# A helical minibinder against bacterial ArsC

The starting design was a 94-residue minibinder that laid two helices against the bacterial protein ArsC. Its first helix covered a largely nonpolar patch, and its second reached a neighbouring loop with basic side chains. All structures and rankings here are computed predictions of the interface, untested by experiment.

Target sequence: MKKVMFVCKRNSCRSQMAEGFARTLGEGKIVVTSSGLEASRVHPTAIQVMDEIGIDISNQTSDPLSNFQAEDYDAVISLCGCGVNLPEDWVIQEVFEDWQLDDPDGQPLETFHRVRDEIKVRVQALIDALS

Starting binder sequence: NQQRKQLKKQLKQTKKELKRAAAEFYYHKHKLNQKRKKAVRKFEAAGKSASSLQQLIKAFRSFSKEERLLALMDAEIQALKAKRRQLKRQIRQQ

Computed backbone of the complex, before any changes:
């Protein structure tokens, strides 16, 4: 199975929602990890909006990218437009994509919903491309 | 053996070139994204009027040269990735 890394700045909102979608939509097809340039915590509002659609991300963890080795992954997705800031070994992977998603942190709930829904579409397309 | 050693040298050079090309690409992609966000913020700050929409459209049309340059950089990256795959296959065969 293909191994996928989702990364954003703090691994709190976007990459956590992406991990939730990828685990659910990609069950039996991919192995999923998420991380951040900095570790923090899973954002409570991200947990809320994912729960509204039946996906429980409350037990996911926030981990720094430095805990992982780029060579262990088949696909690397930046959700933050952070390709300019990621270590070079991550950006030169065979599949690297740098999604330019809005940061919902500190924004109204409707922004979390919009970003959540955009992530779902992109994660489904990614799983289809990797299969 | 000497052929395997030479192939590993070429792979190392290809990886170095790929790192340079990727760094340049993501730098310019980031700069273009900043320009896009600024244009959208101006449109929103102007109240999303018909005249501000025309200014937004004009700004996005002006980005087409940078978009084409990014596409060329992406093609260079894909070519370097293909060369890396080929070298890895050749090394495995040695």
């Amino acid at each position: 199975m293909k191994k996928v890394m989702f990364v954003c700045k703090r691994n709190s909102c976007r990459s956590q929602m992406a991990e939730g979608f990828a685990r659910t939509l990609g069950e039996g097809k991919i192995v999923v990890t998420s991380s951040g340039l900095e570790a923090s915590r899973v954002h409570p509002t991200a947990i809320q909006v994912m729960d509204e659609i039946g996906i429980d991300i409350s037990n996911q963890t926030s981990d720094p990218l430095s805990n992982f080795q780029a060579e262990d992954y088949d696909a690397v997705i930046s959700l933050c437009g952070c390709g300019v800031n990621l270590p070079e070994d991550w950006v030169i992977q065979e599949v690297f994509e740098d999604w330019q998603l809005d940061d919902p942190d500190g924004q109204p709930l409707e922004t979390f919903h919009r970003v959540r829904d955009e992530i779902k579409v992109r994660v489904q397309a990614l799983i289809d491309a990797l299969s | 053996n000497q052929q395997r050693k030479q192939l590993k040298k070429q792979l190392k050079q290809t990886k170095k070139e790929l790192k340079r090309a990727a760094a340049e690409f993501y730098y310019h992609k980031h700069k273009l994204n900043q320009k896009r966000k600024k244009a959208v913020r101006k449109f929103e700050a102007a109240g999303k009027s018909a005249s501000s929409l025309q200014q937004l459209i004009k700004a996005f049309r002006s980005f087409s040269k940078e978009e084409r340059l990014l596409a060329l950089m992406d093609a260079e990256i894909q070519a370097l990735k293909a060369k890396r795959r080929q070298l890895k296959r050749q090394i495995r065969q040695q």

On the binder's first helix, Leu18 and Lys19 rested against ArsC Ile92, with Lys19 also meeting ArsC Glu88 and forming a salt bridge to Asp89. Binder Tyr26 lay against target Gly83, Val91 and Phe96, binder His30 touched target Val84, and binder Asn33 hydrogen-bonded to target Gln100. On the second helix, Lys81 and Arg84 bonded to the target backbone from Ile92 to Glu94, while Arg84 and Arg85 paired with the charge of Glu94. All mutations below are in the binder.

1. Leu18Gly/Lys19Glu/Ala22Ile/Ala23Phe ranked far lower than the starting design. No reliable pose emerged, so any explanation rests on the old contacts. Glycine removed the side chain covering target Ile92 and may have loosened the helix, while glutamate brought a negative charge to a position facing target Glu88 and Asp89.

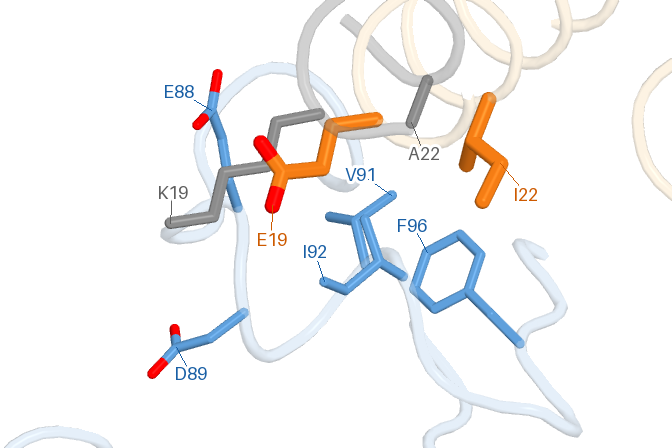
Lys19Glu and Ala22Ile near target Glu88, Asp89, Val91 and Ile92, with old side chains in gray, new ones in orange and target residues in blue. These views use one predicted model apiece and draw its polar contacts as dashes; the discussion ignores those that don't recur across predictions.

2. With Ala22Met/His30Phe/Lys81Met, the modelled interface deteriorated sharply, and the binder's placement became uncertain. Lys81 had donated hydrogen bonds to the backbone of target Gln93 and Glu94, which a methionine side chain cannot do. That loss may have mattered, as may the added bulk near target Val91 and Val84.

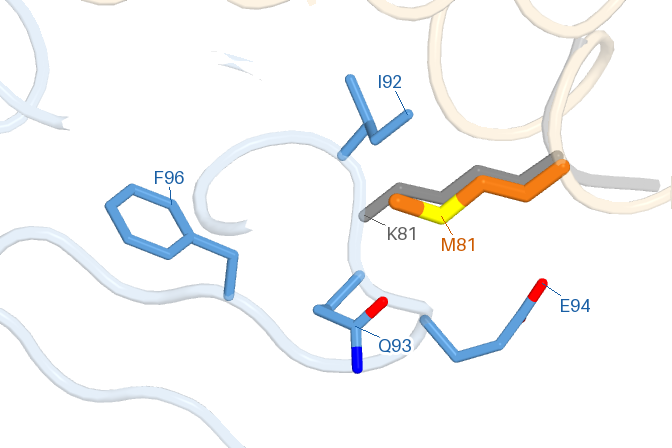
Lys81Met overlaid on the earlier pose, beside target Gln93 and Glu94.

3. Lys15Thr/Ala23Ile/Lys81Met/Arg85Met ranked much lower than the start and could not be placed with confidence. Binder Lys15 and Ala23 had made little contact. The likelier cause was the pair of methionines, which could supply neither the backbone bonds of Lys81 nor the salt bridge from Arg85 to target Glu94.

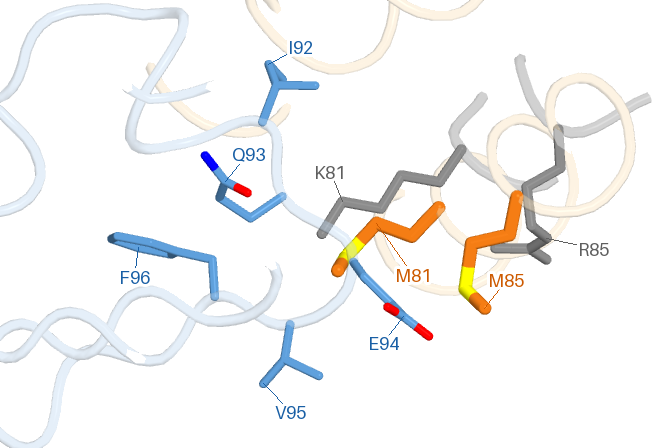
Lys81Met and Arg85Met with the target stretch from Ile92 to Phe96.

4. Lys81Val/Arg85Gln caused a large deterioration in the modelled interface, leaving no dependable pose. Valine has no side-chain donor for the target backbone, and glutamine has no charge to pair with target Glu94. Since the first helix was unchanged, the design appeared to depend on one or both of these second-helix residues.

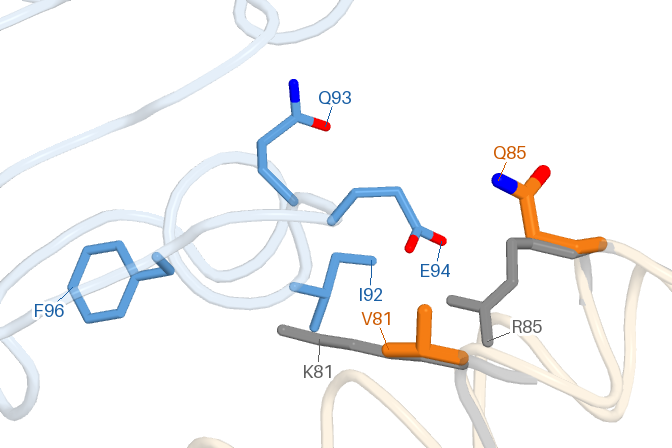
Lys81Val and Arg85Gln superimposed on the earlier pose, near target Gln93 and Glu94.

5. The candidate Lys15Arg/Tyr26Glu/Tyr27Phe/Arg84Leu ranked far lower, with no settled position on ArsC. The mutations at 15 and 27 were conservative and peripheral. More probably, the cost came from putting a charge where Tyr26 had covered target Val91 and Phe96, or from losing the bonds of Arg84 to target Ile92 and Glu94.

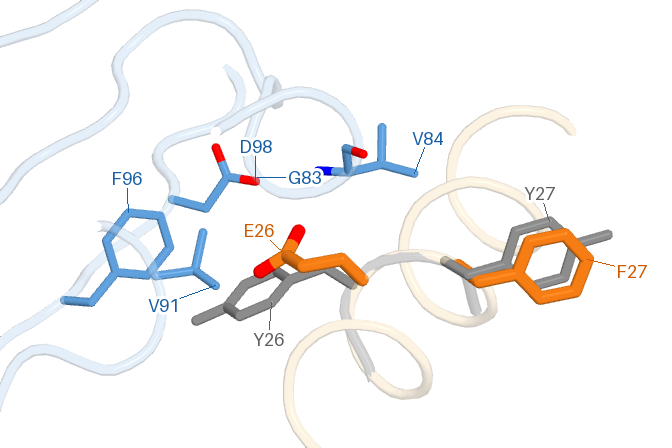
Tyr26Glu and Tyr27Phe laid onto the earlier pose, with target Gly83, Val84, Val91 and Phe96.

6. After Lys19Arg/Arg84Glu/Arg85Ala, the modelled interface deteriorated severely and the pose was unreliable. Position 19 kept its positive charge, but both salt-bridge partners of target Glu94 were gone. One had become an acid, which would be expected to repel that glutamate.

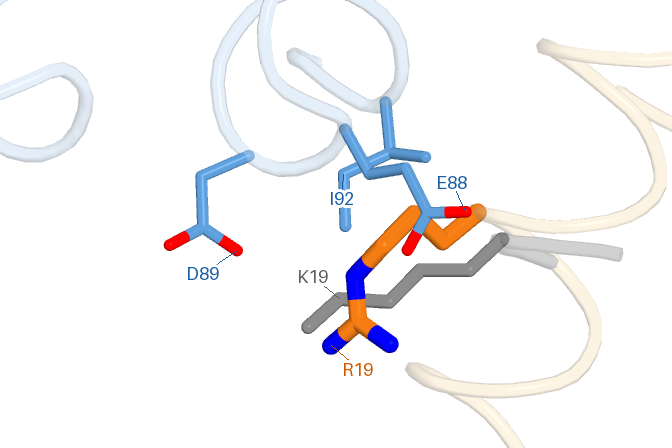
Lys19Arg overlaid on the earlier pose, near target Glu88, Asp89 and Ile92.

7. Tyr26Arg/Arg84Lys ranked far lower than the start and gave no trustworthy pose. Lysine preserved the charge and hydrogen-bonding ability at 84. Suspicion therefore fell mainly on Arg26, a flexible, charged replacement for a ring that had lain on nonpolar target residues.

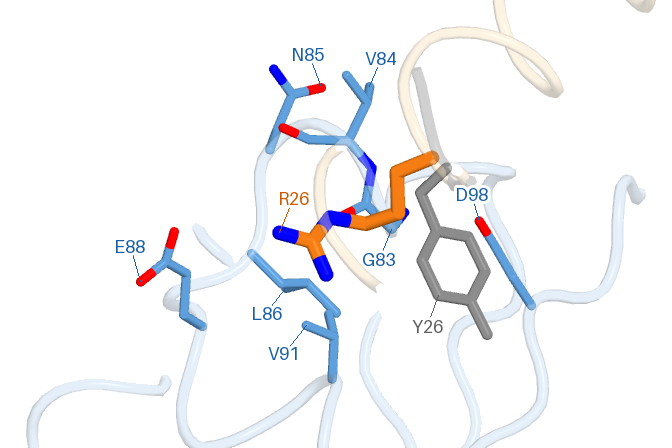
Tyr26Arg placed on the earlier pose, among target Gly83, Val84, Val91 and Asp98.

8. The modelled interface deteriorated greatly with Arg84Asn/Arg85Tyr, and the binder had no clear placement. Both new residues can form hydrogen bonds, but neither is positively charged and asparagine is much shorter than arginine. Polarity alone seemed insufficient opposite target Glu94.

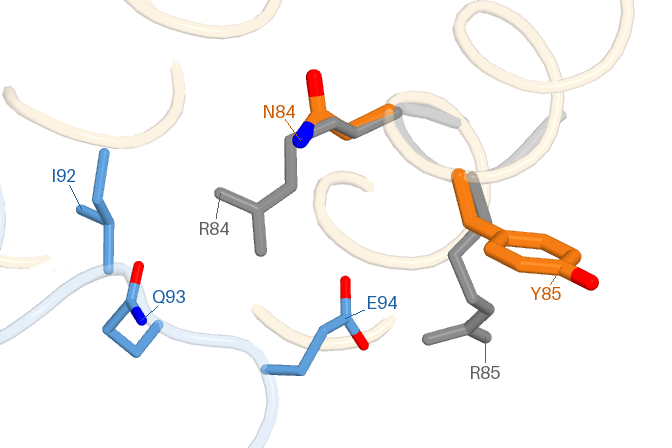
Arg84Asn and Arg85Tyr superimposed on the earlier pose, beside target Ile92, Gln93 and Glu94.

9. Lys19His/Arg84Val/Arg85Leu ranked much lower, without a reliable pose. Two nonpolar side chains replaced the arginines that had paired with target Glu94, a plausible cause of the drop. Histidine, being mostly neutral, was also unlikely to keep the salt bridge to target Asp89.

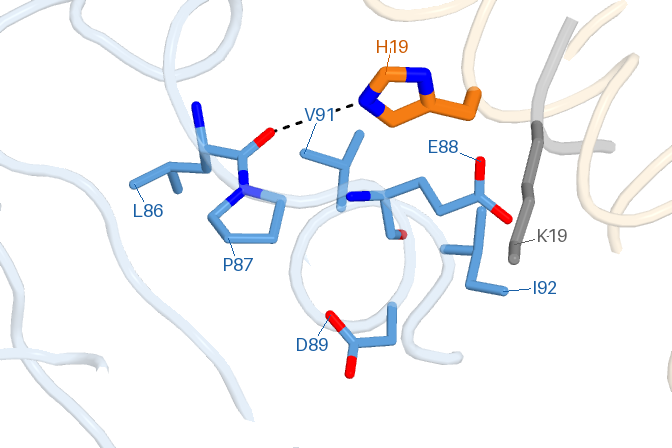
Lys19His with target Glu88, Asp89, Val91 and Ile92.

10. Lys19Tyr/Arg84Lys ranked higher than the start and became the best design so far. Tyr19 gave up the salt bridge to target Asp89, but lay against target Glu88 and Val91 and hydrogen-bonded to the backbone of Val84. Lys84 kept the bond to the target Ile92 backbone while losing the salt bridge to Glu94. Elsewhere, binder Tyr26 left target Gly83 and Val91 for Glu97, and its backbone bonded to target Gln100. Binder Lys37 gained a salt bridge to target Asp102, and Lys81 lost its bond to target Gln93. The new ring's packing was the likely benefit, although neither mutation was tested alone. Both were carried forward.

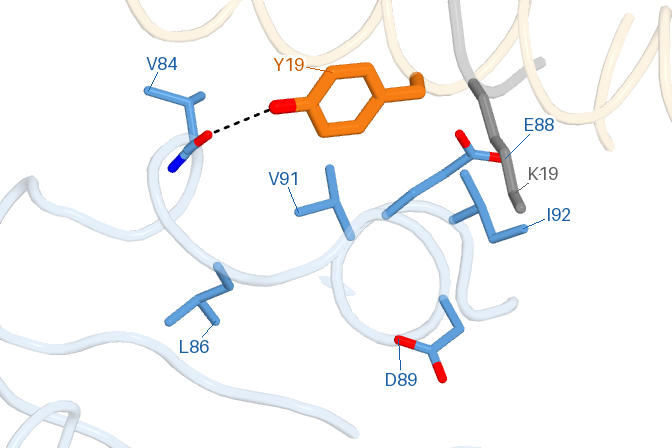
Lys19Tyr with target Val84, Glu88, Asp89 and Val91.

11. Lys37Glu/Lys81Arg/Lys84Arg/Arg85Leu ranked far lower than the best design so far. Glu37 set a negative charge close to target Asp102, where there had been a salt bridge, and Leu85 lost contact with target Glu94. Arg81 still bonded to the target backbone, now at Gln93 and Phe96, but Arg84 only grazed the loop. The two lost charge pairs offered the simplest explanation.

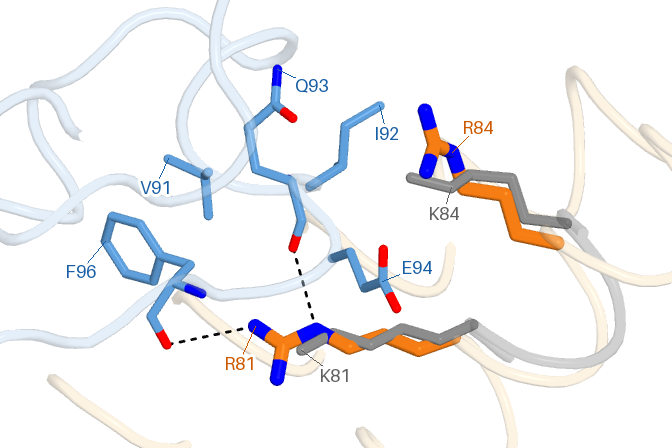
Lys81Arg and Lys84Arg beside target Ile92, Gln93, Glu94 and Phe96.

12. With Lys16Tyr/Tyr26Lys/Lys37Gln, the modelled interface deteriorated steeply, and no convincing pose remained. Tyr26 had stretched along target Phe96, Glu97 and Asp98 and bonded to the backbone of that strand. Lysine probably could not replace its flat ring, and neutral Gln37 could not maintain the salt bridge to target Asp102.

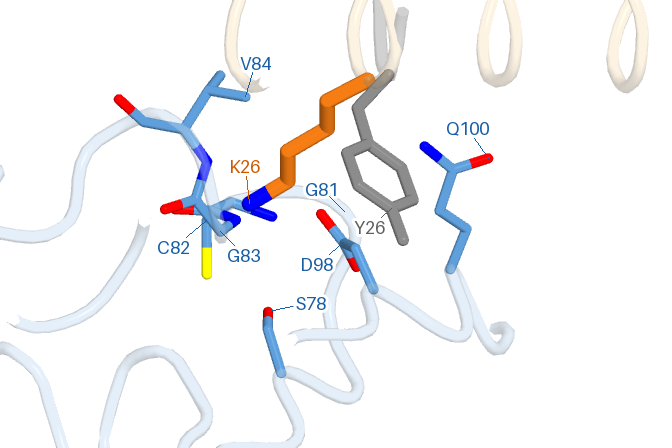
Tyr26Lys laid onto the earlier pose, near target Gly83, Val84, Asp98 and Gln100.

13. Tyr26Arg/Lys29Arg ranked much lower and left the binder's position in doubt. Lys29 had only brushed target Gln100, and its replacement was conservative. This again pointed to the loss of Tyr26, for which a positive charge seemed a poor substitute even with target Glu97 and Asp98 nearby.

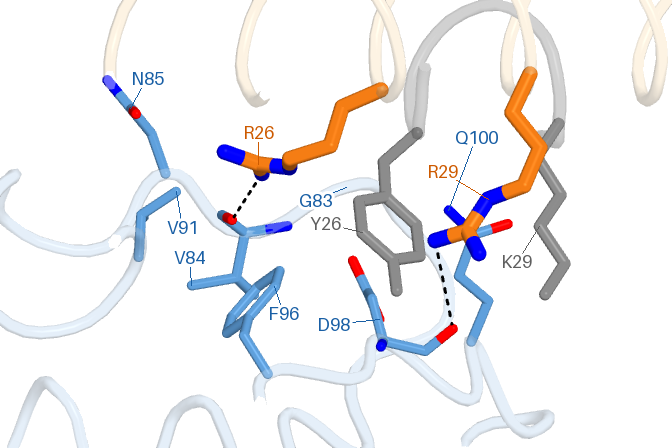
Tyr26Arg and Lys29Arg with target Val84, Phe96, Asp98 and Gln100.

14. With Ala22Ile/Ala23Val/His30Tyr/Lys37Arg, the modelled interface improved. Ile22 reached target Val91 and Phe96, where alanine had made scant contact, and Val23 stayed against target Val84. Tyr30 settled against target Gln100, which histidine had only skimmed. Arg37 kept the salt bridge to target Asp102 and added a bond to the Gln100 backbone. Binder Tyr19 also gained contact with target Ile92, while the Tyr26 backbone lost its bond to Gln100. Fuller packing with the charge pair preserved probably explained the gain, though no single mutation could be credited. All four were kept in the best design so far.

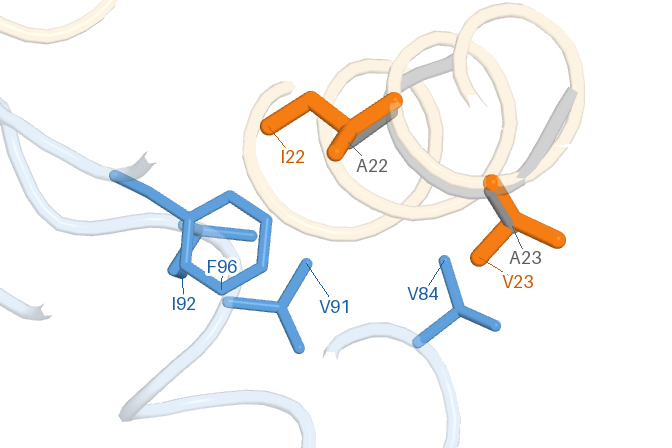
Ala22Ile and Ala23Val with target Val84, Val91, Ile92 and Phe96.

15. Tyr26Gln/Lys81Glu/Arg85Ala ranked far lower than that design. Gln26 still touched target Phe96 and bonded to Gln100, but lacked the tyrosine's contacts with Glu97 and Asp98. Neither Glu81 nor Ala85 held any lasting contact, so their links to target Glu94 were gone. A new bond from binder Tyr19 to the target Leu86 backbone evidently did not compensate.

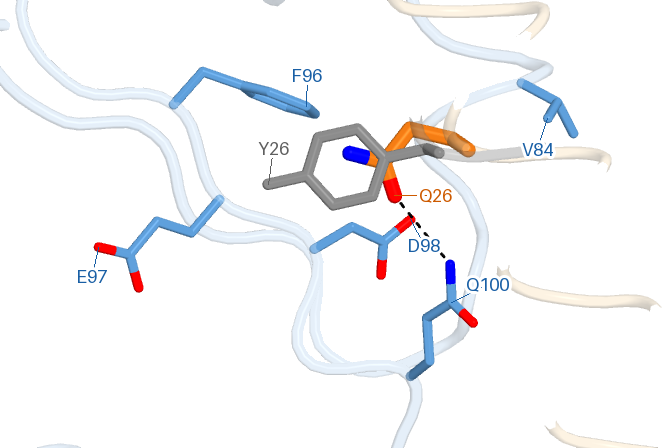
Tyr26Gln with target Phe96, Glu97, Asp98 and Gln100.

16. Lys15Ile/Leu18Trp/Tyr19Asn made the modelled interface deteriorate sharply, with no dependable pose. All three original residues had touched target Ile92, and Tyr19 had also covered target Glu88 and Val91. Asparagine was probably too small and polar for that role, and tryptophan may have crowded the site.

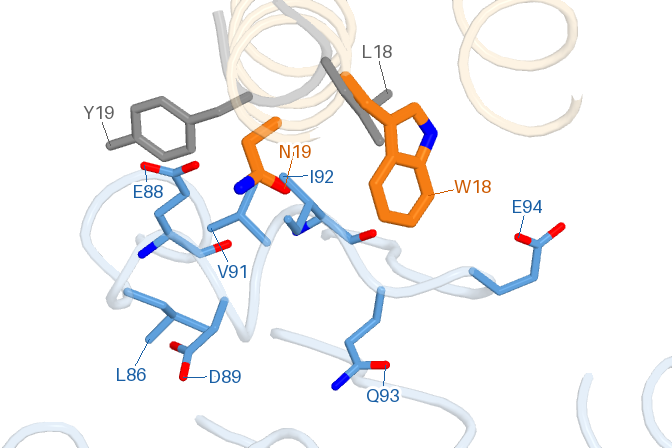
Tyr19Asn and Leu18Trp overlaid on the earlier pose, near target Glu88, Val91 and Ile92.

17. Gln2His/Lys31Pro/Gln34Asp ranked higher than the best design so far, and all three mutations were kept. Asp34 made a new hydrogen bond to target Gln100, while positions 2 and 31 stayed out of steady contact. Binder Tyr30 gained contacts with target Gly81 and Val84 and a bond to the Gly83 backbone, and Tyr26 lost contact with target Glu97. Proline tends to bend helices and may have repositioned the adjacent Tyr30, but the contacts did not establish which mutation was responsible.

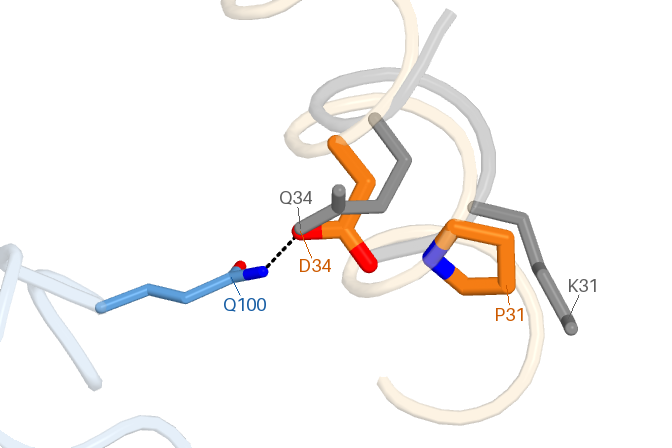
Gln34Asp and Lys31Pro shown with target Gln100.

Candidate 17 was the best design overall, ranking far higher than the start with a confidently predicted interface. It combined the mutations of candidates 10, 14 and 17: Gln2His/Lys19Tyr/Ala22Ile/Ala23Val/His30Tyr/Lys31Pro/Gln34Asp/Lys37Arg/Arg84Lys.

Final binder sequence: NHQRKQLKKQLKQTKKELYRAIVEFYYHKYPLNDKRRKAVRKFEAAGKSASSLQQLIKAFRSFSKEERLLALMDAEIQALKAKKRQLKRQIRQQ

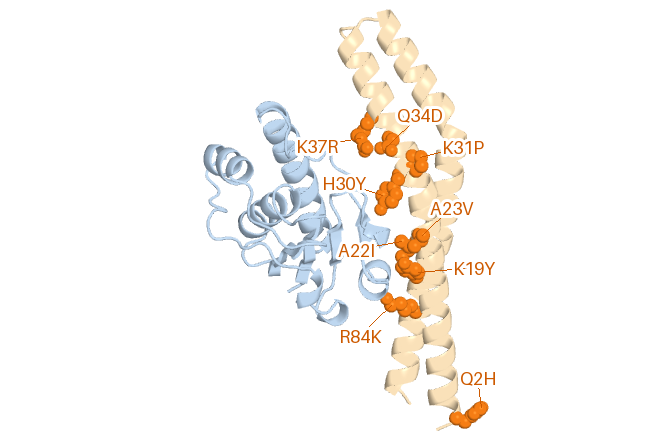
The whole final complex, with ArsC in pale blue, the binder in pale orange and side chains that differ from the start as orange spheres.

The predictions favored a binder that covered ArsC Val84, Val91, Ile92 and Phe96 with nonpolar and aromatic side chains, here Leu18, Tyr19, Ile22, Val23 and Tyr26. Tyrosine suited binder positions 26 and 30, where it could both pack and hydrogen-bond to the target backbone. Polar contacts flanked this patch. On one side, binder Asn33 and Asp34 bonded to target Gln100, and Arg37 and Arg41 paired with target Asp102. On the other, binder Lys81, Lys84 and Arg85 supplied long, basic hydrogen-bond donors for the target backbone at Ile92 and Glu94 and for the Glu94 side chain.

Mutations always came in groups, so what to avoid is inferred from patterns. The predictions disfavored replacing Tyr26 with a charged residue or glutamine, placing neutral or acidic residues at 81, 84 or 85, and removing the positive charge at 37. With less evidence, they also disfavored glycine or tryptophan at 18 and an acidic or small polar residue at 19. They favored fuller packing along the first helix, with Tyr26 and the basic contacts on both flanks preserved.